# Reading a nanobody interface, swap by swap

The target is a DUF2325 domain-containing protein from Myxococcota.

Target sequence: MRITWIGGLDRNQAQLERMALQAGHHLEFHTGNTGGRGAAELRAAIERADLVIVLTDVNSHGGVLLAKKLCQKLGRAAFMARRCGASRFQQLLDALAQRESRYLATG

Starting nanobody, numbered sequentially along the chain: EVQLVESGGGVVQPGRSLRLSCAASGFTINNFIMHWVRQAPGKGLEWIGNIFGYGQTNYNPSLKSLVTISRDDSTNTLYLQMNSLRAEDTAIYYCARVDSLFRPSSSAYWGKGTLVTVSS

Here is the predicted structure of the unmutated complex.
Amino acid sequence: MRITWIGGLDRNQAQLERMALQAGHHLEFHTGNTGGRGAAELRAAIERADLVIVLTDVNSHGGVLLAKKLCQKLGRAAFMARRCGASRFQQLLDALAQRESRYLATG
Amino acid sequence: EVQLVESGGGVVQPGRSLRLSCAASGFTINNFIMHWVRQAPGKGLEWIGNIFGYGQTNYNPSLKSLVTISRDDSTNTLYLQMNSLRAEDTAIYYCARVDSLFRPSSSAYWGKGTLVTVSS
């Protein structure tokens, strides 16, 4: 599954990418900045996504609002999160796996 | 091409143990969540459990004491160990990998299944 992560600092990106890969997902990052080409790049990243994570604490106000709008318009699943580090991301990956189990049991 | 091939099914007596195998090809098994599912005759699909790429396992609470999921990364093979088998464990057993949950729609790769019959 393609996951787009919007906002945050870049110091943990490699770890988050490895965690996603081990759960069968591809993680892509966008800063949330909408200036210059940023808004067009954000739209393109959301268009590619199956799931979008929007950080609400390490993000631009405009980036959060635009991401929410685009997810609604494009029918993308969105997860709005605060203080989302490796531990909270692992909780999300576990929840996705639980959704997989429910899907497989219902066909 | 992604392929999953289950094996190790057959006729076993009640109270015995059995290990099923799922040979995976076309992908590296430890990069995905792998699942075991079964379908008893005339019944719906029942989820047994899963294993994450990093090795953590989760089980259906009703089956947790009876089953163990493991993996051999060097042979790209998933295993299901079943203990203290009973007649109600008679089913076709499948391994599966979910491909998509949201877009364009939910989909998965399934093996053809292996039949386990528990009979005296």

Every structure and every verdict on binding here comes from computation, not from experiment.

## CDR1 and CDR2

Q: Binder I33 in CDR1 rests against target A23 and A97, while Q56 in CDR2 has no lasting partner. What does I33->V + Q56->R do?

A: The pair is predicted to be beneficial and becomes the working design. V33 keeps both alanine contacts, and R56 forms a salt bridge with target D94. The new charge pair is the likely gain, though this variant does not separate the swaps.

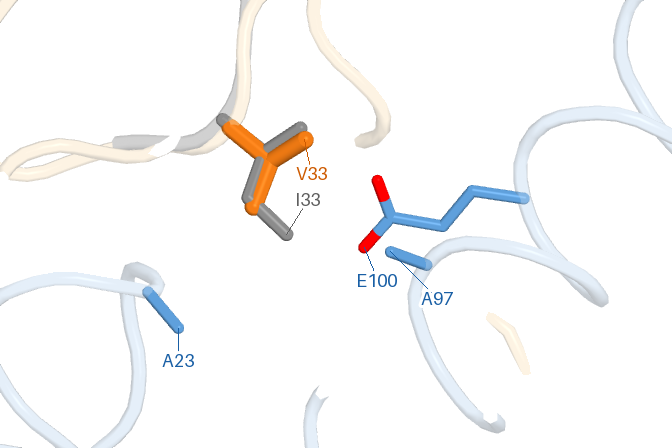
I33->V near target A23, A97 and E100, with the old side chain gray, the new one orange and target residues blue. These views use one predicted model apiece and draw its polar contacts as dashes; only those that persist from model to model count as bonds in the text.

Q: In CDR2, F52 lies on target A23, D94 and A97, and Y54 touches and hydrogen-bonds to target Q90. How does F52->W + Y54->N fare?

A: Computed binding goes up, and both swaps are kept. W52 holds the same partners and adds target L93, while N54 touches and hydrogen-bonds to target Q22 in place of Q90. The broader ring, the new polar pairing or both could be responsible.

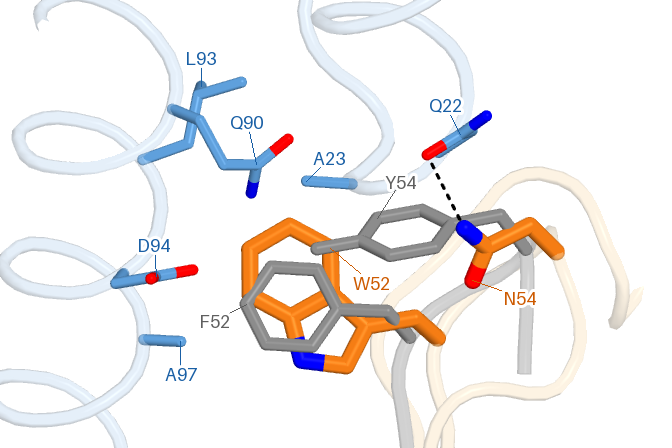
F52->W + Y54->N with target Q22, A23, Q90, L93, D94 and A97.

Q: Binder N31 in CDR1 shares a backbone hydrogen bond with target G24. What follows from N31->H?

A: It is predicted to be neutral, so N31 stays. Histidine makes the same bond, which involves only main-chain atoms and probably explains the tolerance.

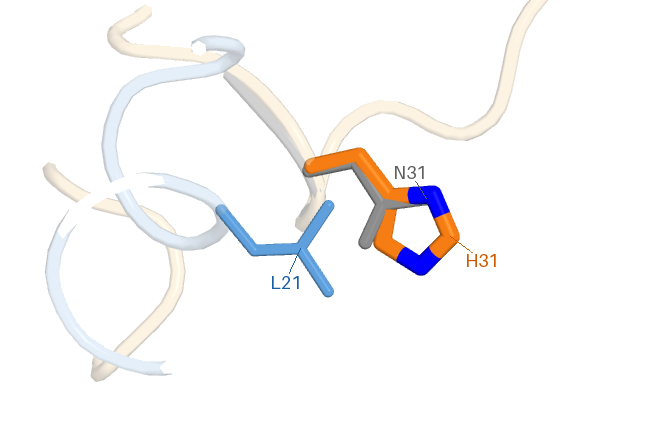
N31->H beside target L21.

## CDR3 at target Y103

Q: Binder S106 leans on target Y103 and makes a backbone hydrogen bond to it. What happens with S106->P?

A: This swap is expected to enhance affinity and joins the working design. Proline keeps both interactions, while binder R103 loses a hydrogen bond to the backbone of target A49. The contacts do not explain the gain, but proline may steady the loop in a suitable shape.

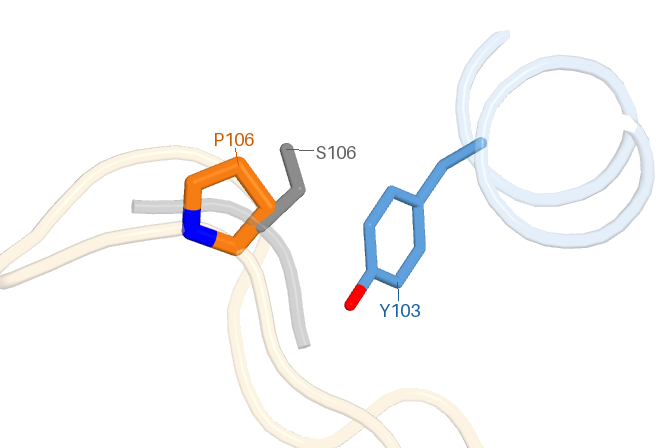
S106->P beside target Y103.

Q: Neighboring binder S107 also makes a backbone hydrogen bond to target Y103. What about S107->H?

A: Computed binding stays about level, and serine remains. H107 loses the bond and only grazes the tyrosine, which suggests that this bond contributes little.

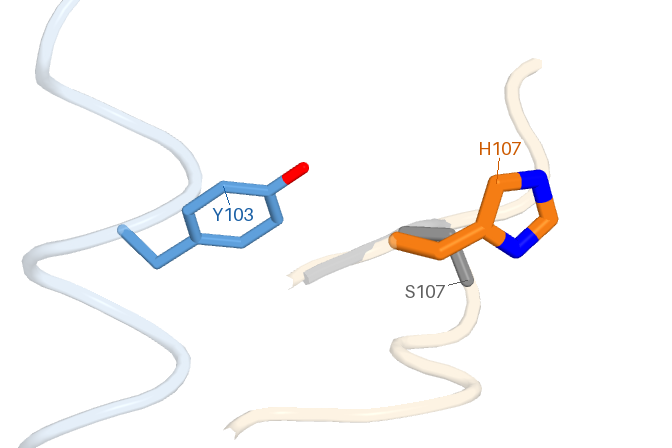
S107->H beside target Y103.

## The middle of CDR3 and position 33

Q: Binder F102 nestles among target M1, L51, A77, L96 and R99. Binder R103 forms a salt bridge with target D50 and lies against target R76, despite their like charges. What does F102->Y + R103->D do?

A: It is predicted to be strongly deleterious and is set aside. No reliable bound arrangement emerges, so new contacts cannot be read. Aspartate could repel target D50, and the tyrosine hydroxyl may suit the largely nonpolar pocket poorly.

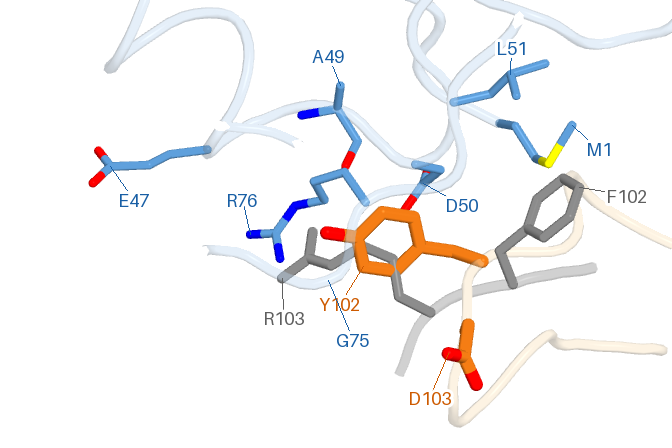
F102->Y + R103->D laid onto the working design's pose, near target M1, D50, L51 and R76.

Q: In the working design, CDR1 residue V33 touches target A23. How does V33->E fare?

A: Computed binding goes down sharply, so valine stays. The nanobody cannot be placed with confidence. A carboxylate is probably unwelcome beside a small nonpolar residue, with acidic target E100 also nearby.

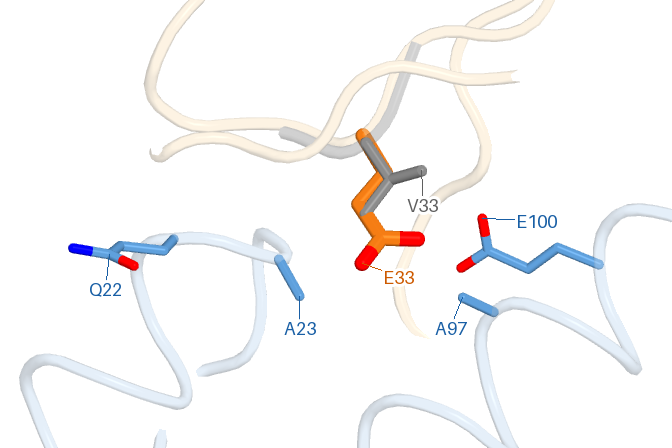
V33->E laid onto the working design's pose, near target Q22, A23, A97 and E100.

Q: Back in CDR3, F102 fills its pocket and R103 pairs with target D50. What comes of F102->R + R103->G?

A: The variant is expected to reduce affinity greatly and is dropped. Its docking is uncertain. An arginine one position earlier apparently cannot make up for losing both the aromatic ring and the original charged side chain.

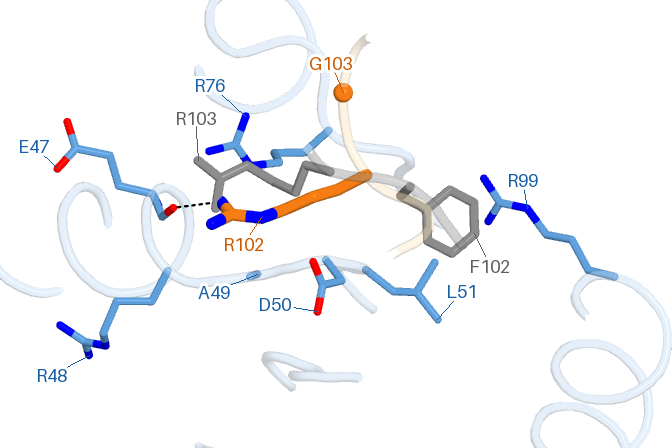
F102->R + R103->G near target D50, L51, R76 and R99.

Q: Binder V33 still contacts only target A23. What does V33->I, a return to the starting residue, do?

A: It is predicted to be beneficial and is carried forward. I33 reaches both target A23 and A97, so its extra carbon probably fills the space better. This also hints that R56 supplied the gain in the first variant, although the surrounding residues have since changed.

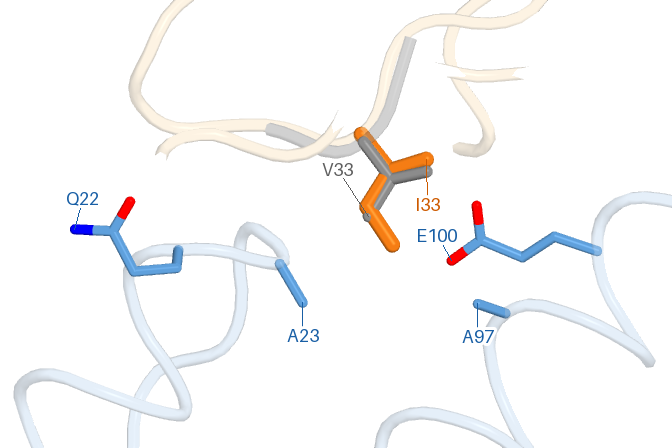
V33->I with target Q22, A23, A97 and E100.

Q: Binder R103 lies against target D50 and R76. What happens when R103->G is made alone?

A: Computed binding falls steeply, and arginine is retained. Glycine holds no persistent contact, and binder L101 loses its contact with target L96. Losing the salt bridge is a likely cause, perhaps compounded by a looser loop.

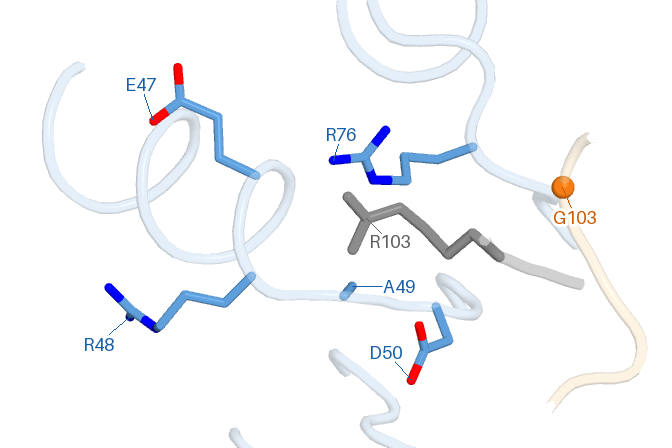
R103->G with target E47, R48, A49, D50 and R76.

## Packing along CDR3

Q: Binder F102 sits in the pocket around target L51 and L96, while binder A108 just brushes target Y103 and L104. What does F102->M + A108->I bring?

A: The pair is predicted to be highly deleterious and is not kept. There is no trustworthy complex to inspect. Methionine may fill the pocket less well than a flat ring, or isoleucine may crowd its neighbors.

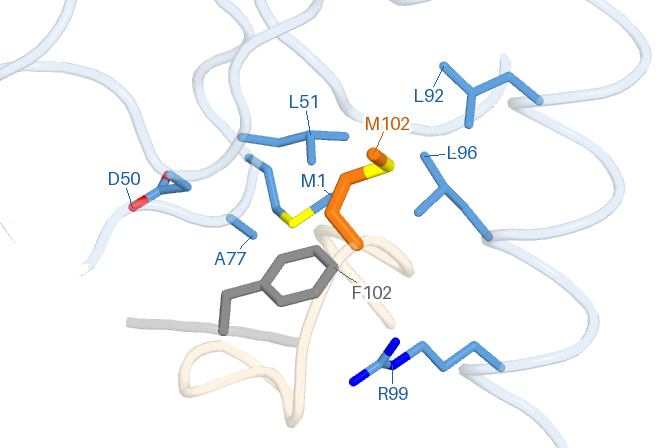
F102->M laid onto the working design's pose, among target M1, L51, A77, L96 and R99.

Q: Binder P106 touches target Y103 and makes a backbone hydrogen bond to it. How does P106->Y compare?

A: It is expected to reduce affinity by a wide margin, so proline stays. Y106 still touches the target tyrosine, but the backbone bonds from binder positions 106 and 107 disappear, and binder R103 leaves target R76. A backbone bond appears between binder D99 and target M1. These scattered changes suggest that the loop rearranges unfavorably.

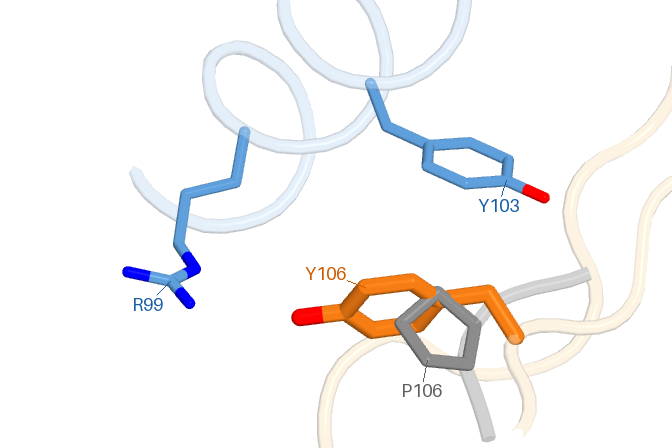
P106->Y with target R99 and Y103.

## CDR2 and the target's helices

Q: Binder R56 makes a salt bridge with target D94. What is the effect of R56->E?

A: Computed binding drops heavily, and R56 is kept. No dependable binding position is found. Two facing carboxylates would probably repel, which fits the earlier gain in the variant that introduced arginine here.

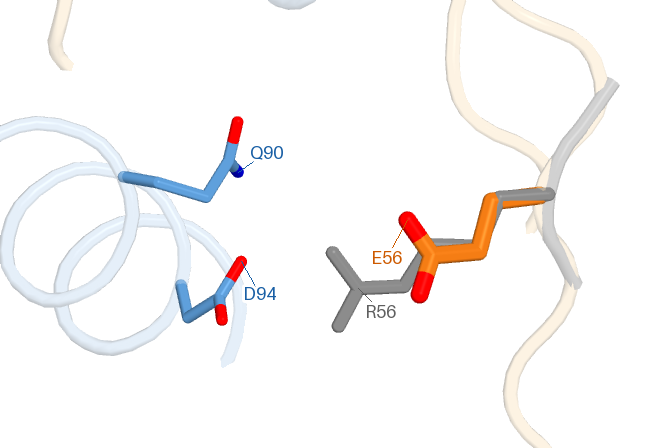
R56->E laid onto the working design's pose, near target Q90 and D94.

Q: Binder N50 makes only glancing contact with target A97. What does N50->L do?

A: The swap is predicted to be neutral and is not adopted. Leucine also just skims that alanine, so its nonpolar side chain seems to find little extra surface to bury.

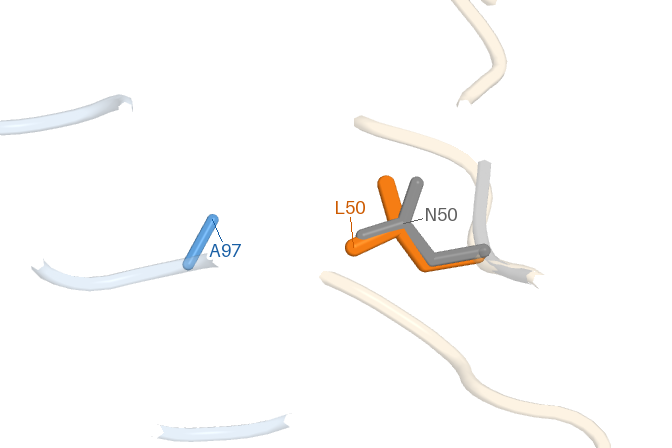
N50->L beside target A97.

Q: Binder N50 skims target A97, and G53 shares a backbone hydrogen bond with target Q22. What about N50->D + G53->K?

A: Together they are expected to reduce affinity severely, and neither is kept. The modelled complex is too uncertain to read. Lysine may not fit where glycine brings the backbones together, or aspartate may be costly to bury.

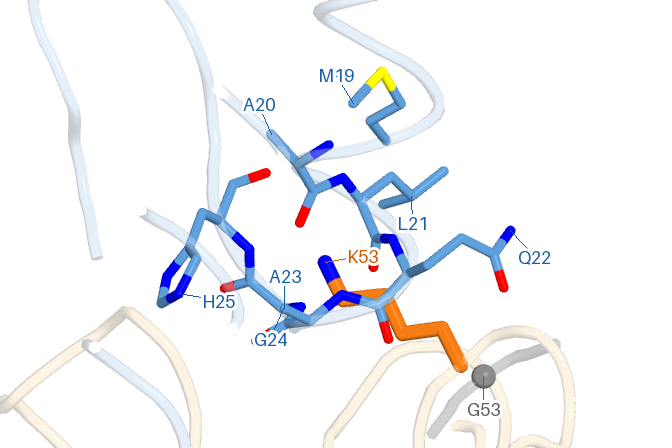
G53->K laid onto the working design's pose, near target L21, Q22, A23 and G24.

## Across the three loops

Q: Binder S105 in CDR3 has no regular partner on the target. What follows from S105->G?

A: Computed binding is essentially unchanged, and serine stays. Glycine finds no partner either. Binder S107 loses its backbone bond to target Y103, again with little apparent cost.

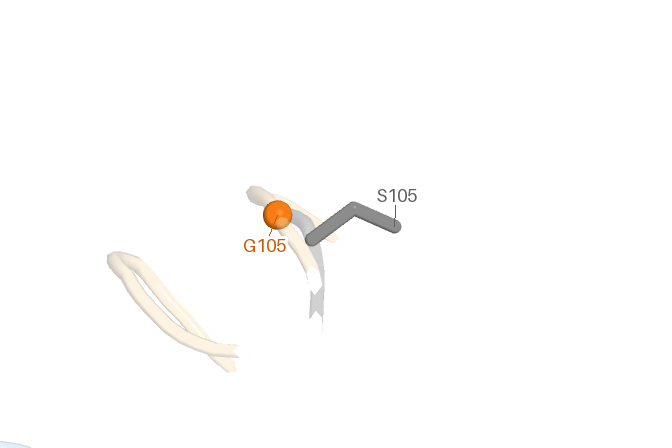
S105->G, with no target residue close enough to be drawn.

Q: Binder N31 bonds to the backbone of target G24, and W52 covers target A23, L93, D94 and A97. How does N31->F + W52->K fare?

A: It is predicted to be strongly deleterious and is discarded. The nanobody shifts: K52 forms a salt bridge with target D94, R56 loses its own, and F31 only brushes target L21, G24 and H25. Binder F32 and V37 also come away from target G24 and L104, respectively. Losing the broad ring is a plausible cause, but F31 may share the blame.

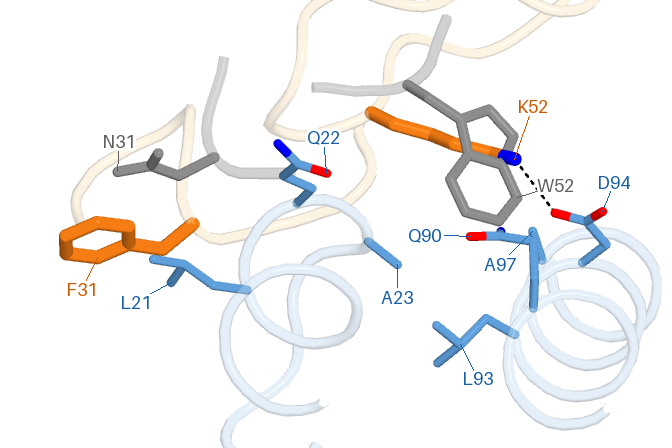
N31->F + W52->K near target L21, A23, L93, D94 and A97.

Q: Binder R103 offers a charge to target D50 and a long chain that rests on D50 and R76. What does R103->L do?

A: Computed binding goes far down, with no convincing placement on the target, so arginine remains. Since leucine and glycine both do badly, nonpolar bulk appears to be no substitute for arginine's charge and reach.

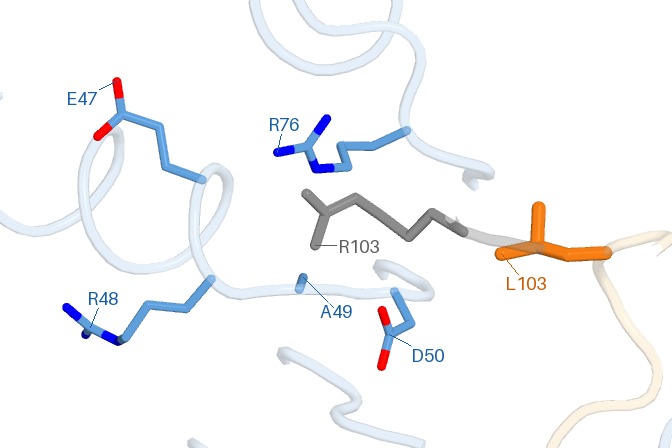
R103->L laid onto the working design's pose, near target A49, D50 and R76.

Q: In CDR3, V98 presses on target E100 and L104, and F102 occupies the pocket around target L51. What comes of V98->F + F102->M?

A: This pair is expected to reduce affinity greatly and is left out. Its bound geometry is unresolved. Phenylalanine may be too large at position 98, and methionine may replace the ring at 102 poorly, but neither swap is tested alone.

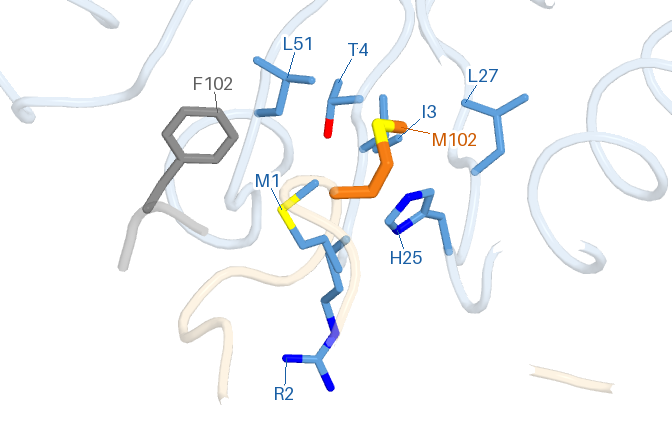
F102->M laid onto the working design's pose, near target M1, I3, L27 and L51.

## What this target wants from a binder

The best design overall carries F52->W + Y54->N + Q56->R + S106->P, with isoleucine back at position 33. Its computed binding is far better than that of the start, and its interface is predicted with confidence.

Best design: EVQLVESGGGVVQPGRSLRLSCAASGFTINNFIMHWVRQAPGKGLEWIGNIWGNGRTNYNPSLKSLVTISRDDSTNTLYLQMNSLRAEDTAIYYCARVDSLFRPSPSAYWGKGTLVTVSS

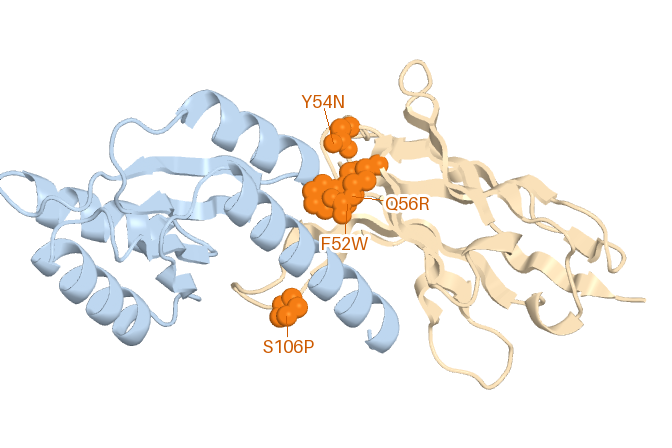
The whole final complex, with the target pale blue, the binder pale orange and side chains that differ from the start as orange spheres.

The predictions favor arginine at binder positions 56 and 103, facing target D94 and D50. They also favor close nonpolar packing, with binder I33 against target A23 and A97, binder W52 extending to target L93, and binder F102 among target M1, L51, A77, L96 and R99. Single swaps support isoleucine, whereas the evidence for the two aromatic rings, and for binder N54 beside target Q22, comes only from paired swaps. At binder position 106, next to target Y103, proline is preferred to serine and strongly preferred to tyrosine.

Binder H35, L101 and the framework residues V37, L45, W47 and W110 also contact the target's C-terminal stretch, but their preferences are untested. Binder positions 31, 50, 105 and 107 each accept a single swap without predicted gain.

The predictions argue against acidic residues at binder positions 33 and 56, and against removing the arginine at 103. Less certainly, they also discourage giving up the rings at 52 and 102 or adding bulk at 53, 98 and 108.